# A nanobody against an SCP2 sterol-binding domain

An exposed methionine sits beside a phenylalanine on a helix of our target, an SCP2 sterol-binding domain-containing protein from a Chloroflexota bacterium. The binder is a nanobody, numbered sequentially rather than by an antibody scheme. Every structure and binding outcome here is computed, not measured.

Target: MAPHRSQAHHKNKENPMPEAKEVFSEIENRIKSKPEKAAGLNATYQFDLTGESWTLKIADGAATVSPGAAQSPNTTLIASTDDWMNIATGKLNPVQAFMQQKLKVKGDMGLAMKLQGLLQ

Starting nanobody: QVQLQESGGGLVQAGGSLRLSCAASGNFFKIVDEGWYRQAPGKEREFVAGIMSDGETVYADSVKGRFTISRDNAKNTVYLQMNSLKPEDTAVYYCAVRDGPRDPGSLQKWYWGQGTQVTVSS

In silico complex, binder last:
Amino acid sequence: MAPHRSQAHHKNKENPMPEAKEVFSEIENRIKSKPEKAAGLNATYQFDLTGESWTLKIADGAATVSPGAAQSPNTTLIASTDDWMNIATGKLNPVQAFMQQKLKVKGDMGLAMKLQGLLQ
Amino acid sequence: QVQLQESGGGLVQAGGSLRLSCAASGNFFKIVDEGWYRQAPGKEREFVAGIMSDGETVYADSVKGRFTISRDNAKNTVYLQMNSLKPEDTAVYYCAVRDGPRDPGSLQKWYWGQGTQVTVSS
């Protein structure tokens, strides 16, 4: 039994929610695995979650993720951590999240939509 | 400065249909993202249907297959065709729109209508 996770009566191995760090690492890997989709894109994305921020920098097919806010992001995506995890794990459609105002965008909306396309 | 006028609400028996309209007017550049939302008594407002700038549509699960969102860009009007209505669909229906590209750098400001009542009797 890992501490947060299980009732002893259920033999299932509890499937823990991924941490924000793990989700952003997967995003970095996904972009790096298909650099042609990000060709010509140079943008800095900031993600403002509940009590934490993350930065994704894309430059000519390369991607780098780091914790913390960006100095001058082109686009900031704003969501609670719970809503972000639901979006990132496919439990909440990102367009629907945007229409429900659970995902907010500050700055360049076109870059936000382009990121969505890169991650599909 | 965007003004929204909903119409088409009313009383209908279960199984019936209504078509809601939302006309946008006022000082705007281009209406790009449009949606319909509803609020039943004692409940939170919930998303019903949306149409994005590229024409992509998205629906709440509770209305898929029964409701259809569409728009007429020449009239700056968005529509919600509601078929096979159920008593659970009773609510005030609101449209909301986003004006672009005047939205860079600001949080996504949505302009809301006053709402139109839809009542579905059993």

That methionine, target M99, initially lies against binder Y37, F47, M52 and W110. Its neighbour F98 meets binder M52, R98, Q108 and W110. Each variant is built on the best design so far and compared with it.

## The helix and the neighbouring strand

Q: How does R98N, in CDR3, change binding?

A: It erodes predicted binding. The arginine rests against target F98, and with asparagine no reliable pose emerges. The shorter side chain may lack the reach needed in this version of the loop.

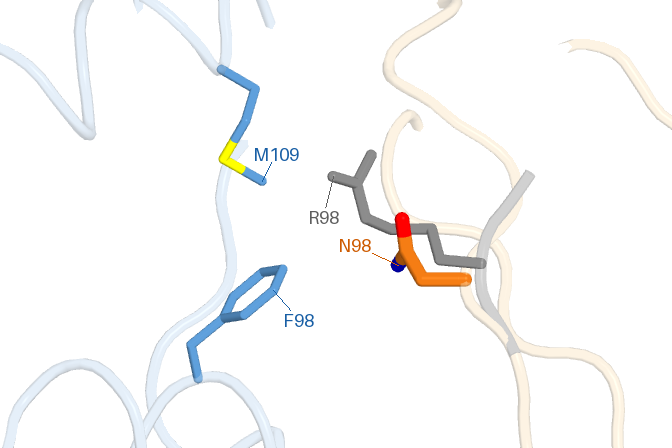
R98N overlaid on the earlier pose near target F98 and M109, with the old side chain gray, the new one orange and target residues blue. The close-ups each come from a single predicted structure, whose polar contacts are dashed; some don't hold up in repeat predictions, and the text doesn't count them.

Q: Following M52L+S106K, how does the binder compare with the best design so far?

A: It is predicted to bind worse. In CDR2, M52 lies across target V95, F98 and M99, while S106 in CDR3 grazes target V105 to G107. Branched leucine may fit the hydrophobic patch less well, but the variant cannot be placed reliably and either replacement could be responsible.

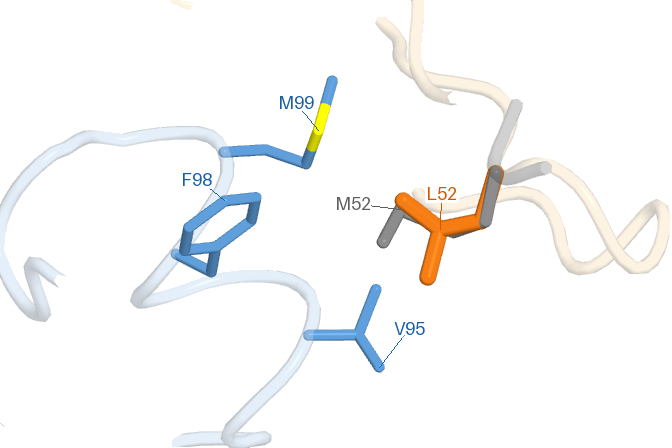
M52L beside target V95, F98 and M99.

Q: Would V58K+D103R make the binder better?

A: Probably not; it looks worse, with no dependable pose. V58 in CDR2 touches target V95 and Q96, whereas D103 in CDR3 has no steady partner. A charged lysine may be costly beside the target's valine.

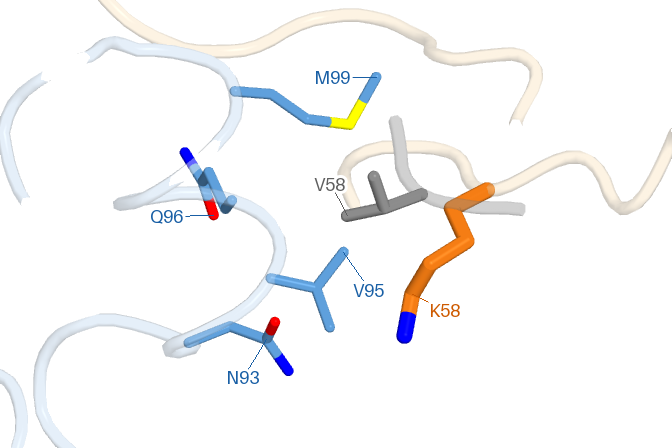
V58K near target N93, V95, Q96 and M99.

Q: Would the binder bind better or worse after L107V?

A: Worse, by prediction. This CDR3 leucine only brushes target strand residues I78, V105 and K106, which hardly explains why valine leaves the pose uncertain.

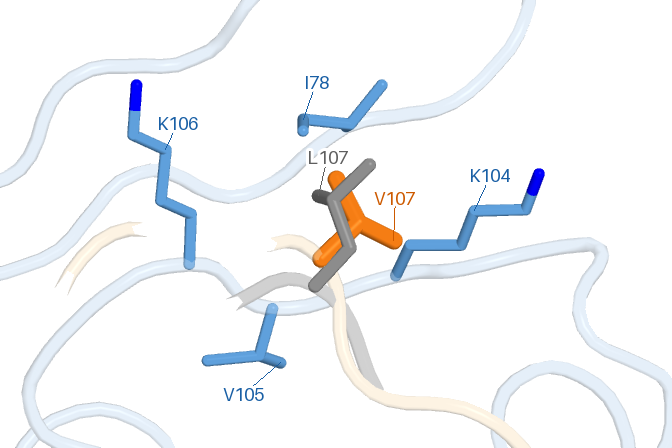
L107V facing target I78, K104, V105 and K106.

Q: Would R98Y+L107H strengthen the binder's grip?

A: No, the modelled grip weakens. Rings replace both the arginine on target F98 and the leucine near the strand. They may fit poorly, but there is no trustworthy pose to check.

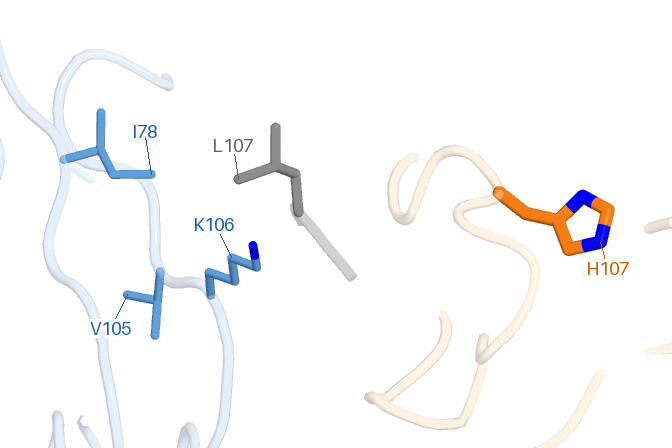
L107H overlaid on the earlier pose near target I78, V105 and K106.

Q: Does Y59H+D103Y+L107N+Q108A give better affinity?

A: No, predicted affinity is poorer, and the pose is unresolved. Binder Y59 in CDR2 skims target Q96, and of the replaced residues only Q108 has a firm contact, with target F98. Alanine may lose it, though we cannot separate the replacements. We keep the starting design.

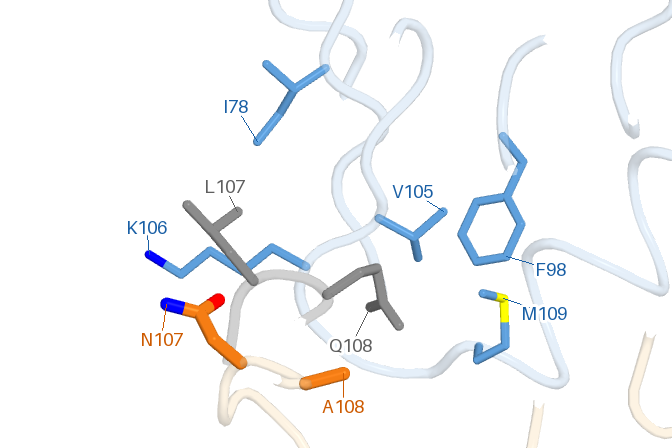
Q108A and L107N near target F98, V105, K106 and M109.

Q: What does D33A+G105S+S106K+Q108Y do to binding?

A: It boosts predicted binding greatly, and all four replacements carry forward. In CDR1, A33 settles against target M99, where aspartate made only a glancing contact. In CDR3, Y108 lies on target V105 and M109 and hydrogen-bonds to the G107 backbone, while S105 and K106 stay peripheral. Binder R98 also gains a hydrogen bond to the target F98 backbone. Removing a charge beside hydrophobic residues and adding a ring both plausibly help, but neither is isolated.

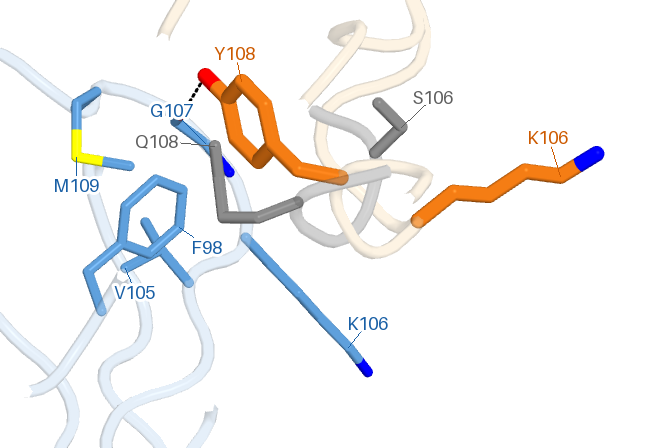
Q108Y and S106K near target F98, V105, K106, G107 and M109.

## The flanks and centre of the hydrophobic patch

Q: After M52I+L107T, how does binding compare with the best design so far?

A: It is predicted to be comparable, so neither is kept. I52 retains target V95 but loses the methionine's contacts with F98 and M113. T107 meets target K104 and K106 as leucine did. Both positions seem to allow some variation.

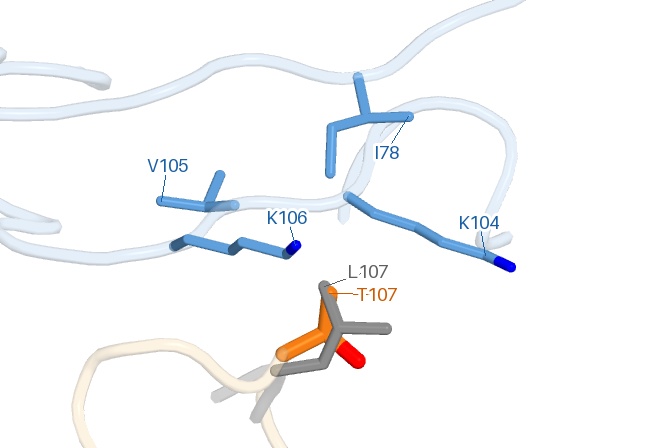
L107T beside target I78, K104, V105 and K106.

Q: Would E56L+Y108R improve the binder?

A: Probably not; it looks unchanged and is set aside. R108 loses the tyrosine's steady contacts, while L56 in CDR2 gains target V95. Binder R98 moves its hydrogen bond from the target backbone at F98 to V105. Gains may offset losses.

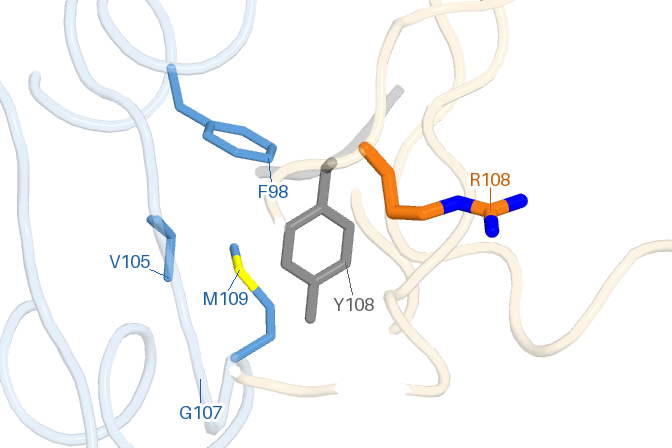
Y108R near target F98, V105, G107 and M109.

Q: Is binding better or worse after G50Y+W110T?

A: Far worse in the prediction, with no credible pose. G50 in CDR2 sits just within reach of target M99, and W110 in CDR3 covers M99 and Q101. Tyrosine may crowd the methionine, while threonine offers it much less surface than tryptophan.

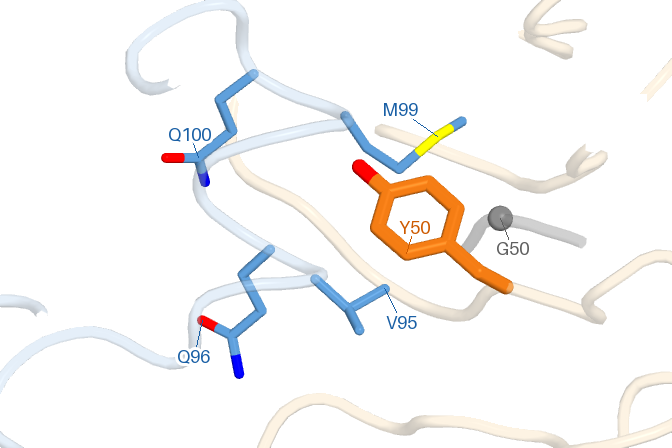
G50Y beside target V95, Q96, M99 and Q100.

Q: Would A33F+G35S tighten the hold on the target?

A: No, the predicted hold is much weaker, and the binder finds no convincing placement. Both small CDR1 residues border target M99, so larger ones may take up room it needs.

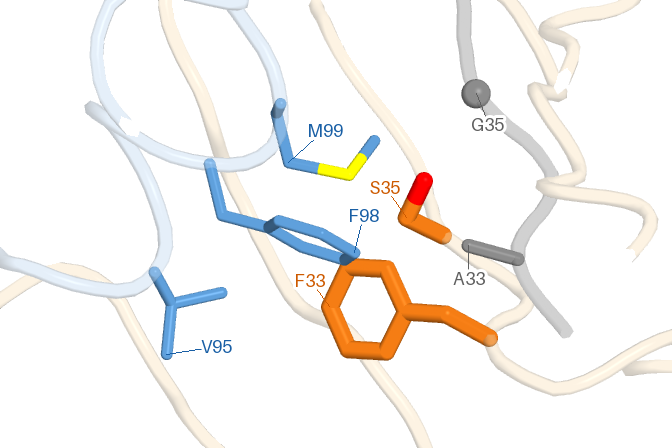
A33F and G35S near target V95, F98 and M99.

## CDR3 along the strand

Q: Does Y59F+Y108F raise affinity?

A: No, computed affinity falls. Each replacement removes a hydroxyl. F59 still skims target Q96, and F108 keeps target V105 and M109 but loses the hydrogen bond to G107. That bond may matter when a ring occupies this spot, though Y59F could also contribute.

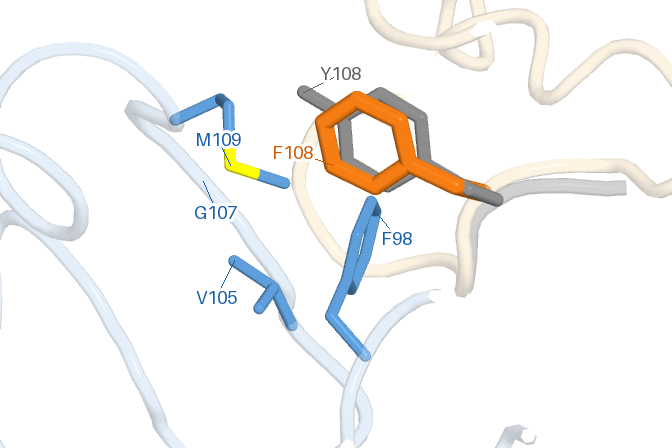
Y108F near target F98, V105, G107 and M109.

Q: How does G100R+L107V change binding?

A: It boosts predicted binding, and both are kept. R100 in CDR3, like the glycine, has no steady target contact. V107 keeps target K106 but loses K104, and binder Y108 gains a backbone-to-backbone hydrogen bond with target V105. The loop may now sit better along the strand. Since L107V alone hurt the starting design, either its surroundings matter or G100R outweighs it.

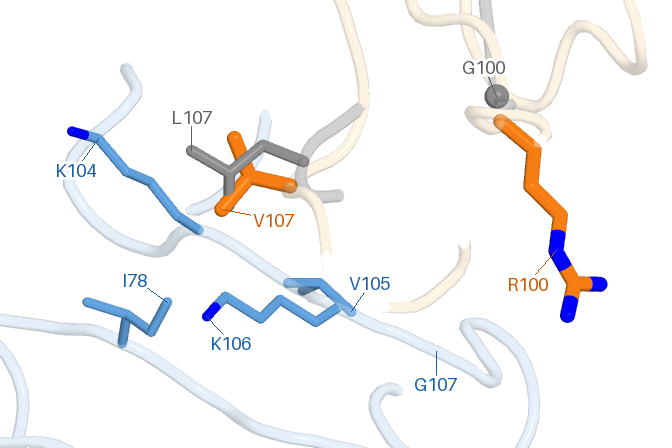
L107V and G100R with target I78 and K104 to G107.

Q: Following Y108G, how does the binder compare with the best design so far?

A: It is predicted to bind better, and glycine carries forward. The tyrosine's hydrogen bonds and packing disappear, leaving a light touch on target V105. Meanwhile binder V32 gains target F98 and M109, and binder D54 gains target M113. The interface may resettle once the ring is gone; the local contacts alone do not explain the gain.

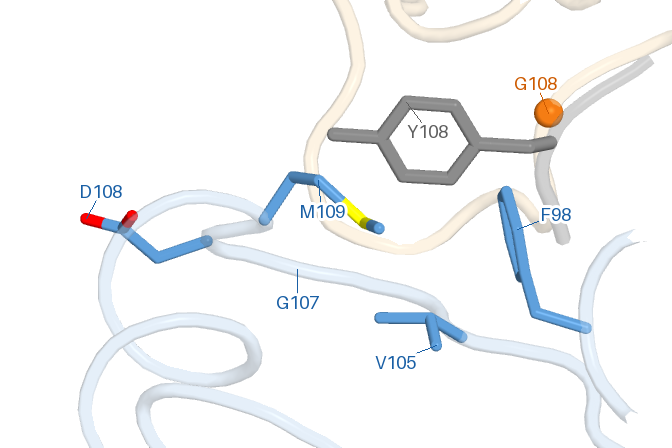
Y108G near target F98, V105, G107 and M109.

Q: Would R98N+G108Y make the binder better?

A: Probably, yes, and both are kept. N98 still contacts target F98, though the arginine's hydrogen bond to V105 goes. Y108 again bonds to the target backbone at V105 and G107, and lies against V105, K106 and M109. Binder Y37 and Y59 gain hydrogen bonds to target Q101 and Q96, respectively.

This variant differs from the design before Y108G only by R98N. The replacement that hurt at the start therefore helps here, perhaps by leaving the tyrosine more room.

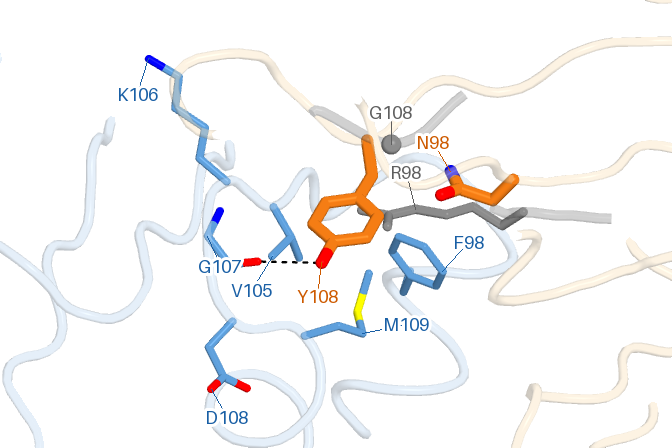
G108Y and R98N near target F98, V105, K106, G107 and M109.

## Around target F98 and Q101

Q: Would binding be better or worse after A33V+N98Y+V107I+W110Y?

A: Far worse, the prediction says. V33 and Y98 both press on target F98 and M99, Y98 adds hydrogen bonds, and I107 keeps the valine's partners. However, Y110 holds only target Q101, losing F98 and M99, and binder Y37 loses its bond to Q101. The added bulk may disturb a better arrangement.

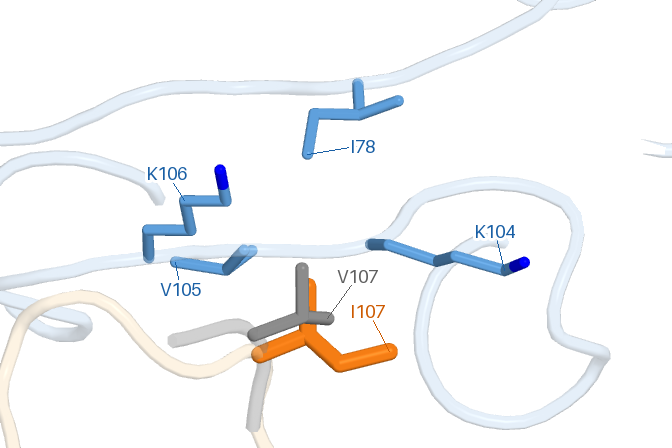
V107I beside target I78, K104, V105 and K106.

Q: Would V32N+N98Q strengthen the grip?

A: No, the computed grip weakens sharply. N32 in CDR1 now rests on target M109, and Q98 keeps target F98, but binder Y37 loses its bond to Q101 and E56 leaves target V95. A polar amide against methionine may be costly, although the contacts do not readily explain so large a drop.

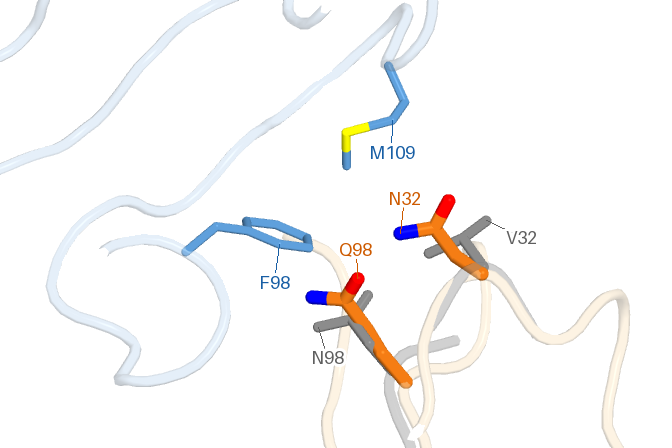
V32N and N98Q near target F98 and M109.

Q: Does W110L give better affinity than the best design so far?

A: No, expected affinity is poorer. Leucine keeps target Q101 but loses F98 and M99, and the hydrogen bonds from binder Y37 to Q101 and Y59 to Q96 also go. This single replacement suggests that tryptophan's broad ring spans a surface leucine cannot.

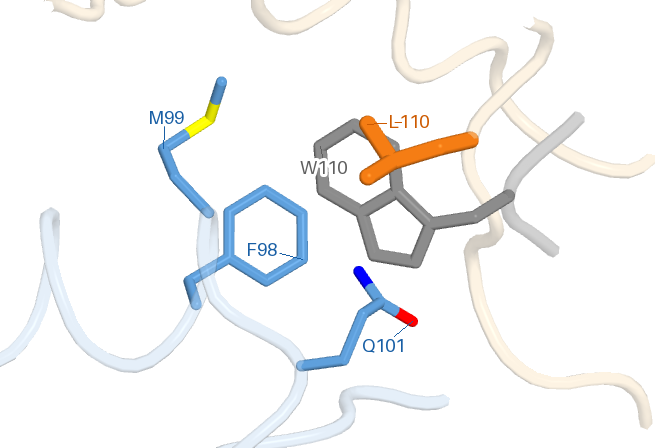
W110L beside target F98, M99 and Q101.

## The whole interface

The best design overall carries D33A+R98N+G100R+G105S+S106K+L107V+Q108Y. It is predicted to bind far better than the start, with a confidently modelled interface.

Final nanobody: QVQLQESGGGLVQAGGSLRLSCAASGNFFKIVAEGWYRQAPGKEREFVAGIMSDGETVYADSVKGRFTISRDNAKNTVYLQMNSLKPEDTAVYYCAVNDRPRDPSKVYKWYWGQGTQVTVSS

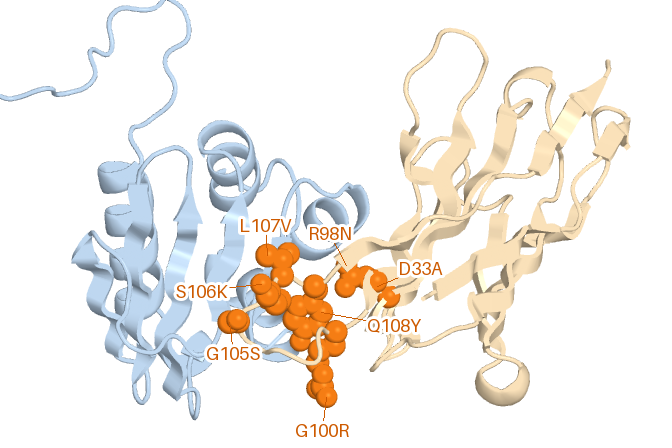
The final complex, with the target pale blue, the binder pale orange and side chains that differ from the start as orange spheres.

The predictions favor surrounding target M99 with the binder's aromatic Y37, F47 and W110, while keeping binder positions 33, 35 and 50 small. Hydrophobic M52 and V58 cover target V95, and compact N98 suits target F98 in the final loop. Along the target strand, they favor V107 against the lysines and Y108 bonded to the backbone. Binder positions 98 and 108 are best chosen together, since glycine beats tyrosine at 108 when arginine occupies 98.

The predictions argue against shrinking W110 and, less certainly because those replacements come in groups, against crowding target M99 or putting polar side chains at binder positions 32 and 58.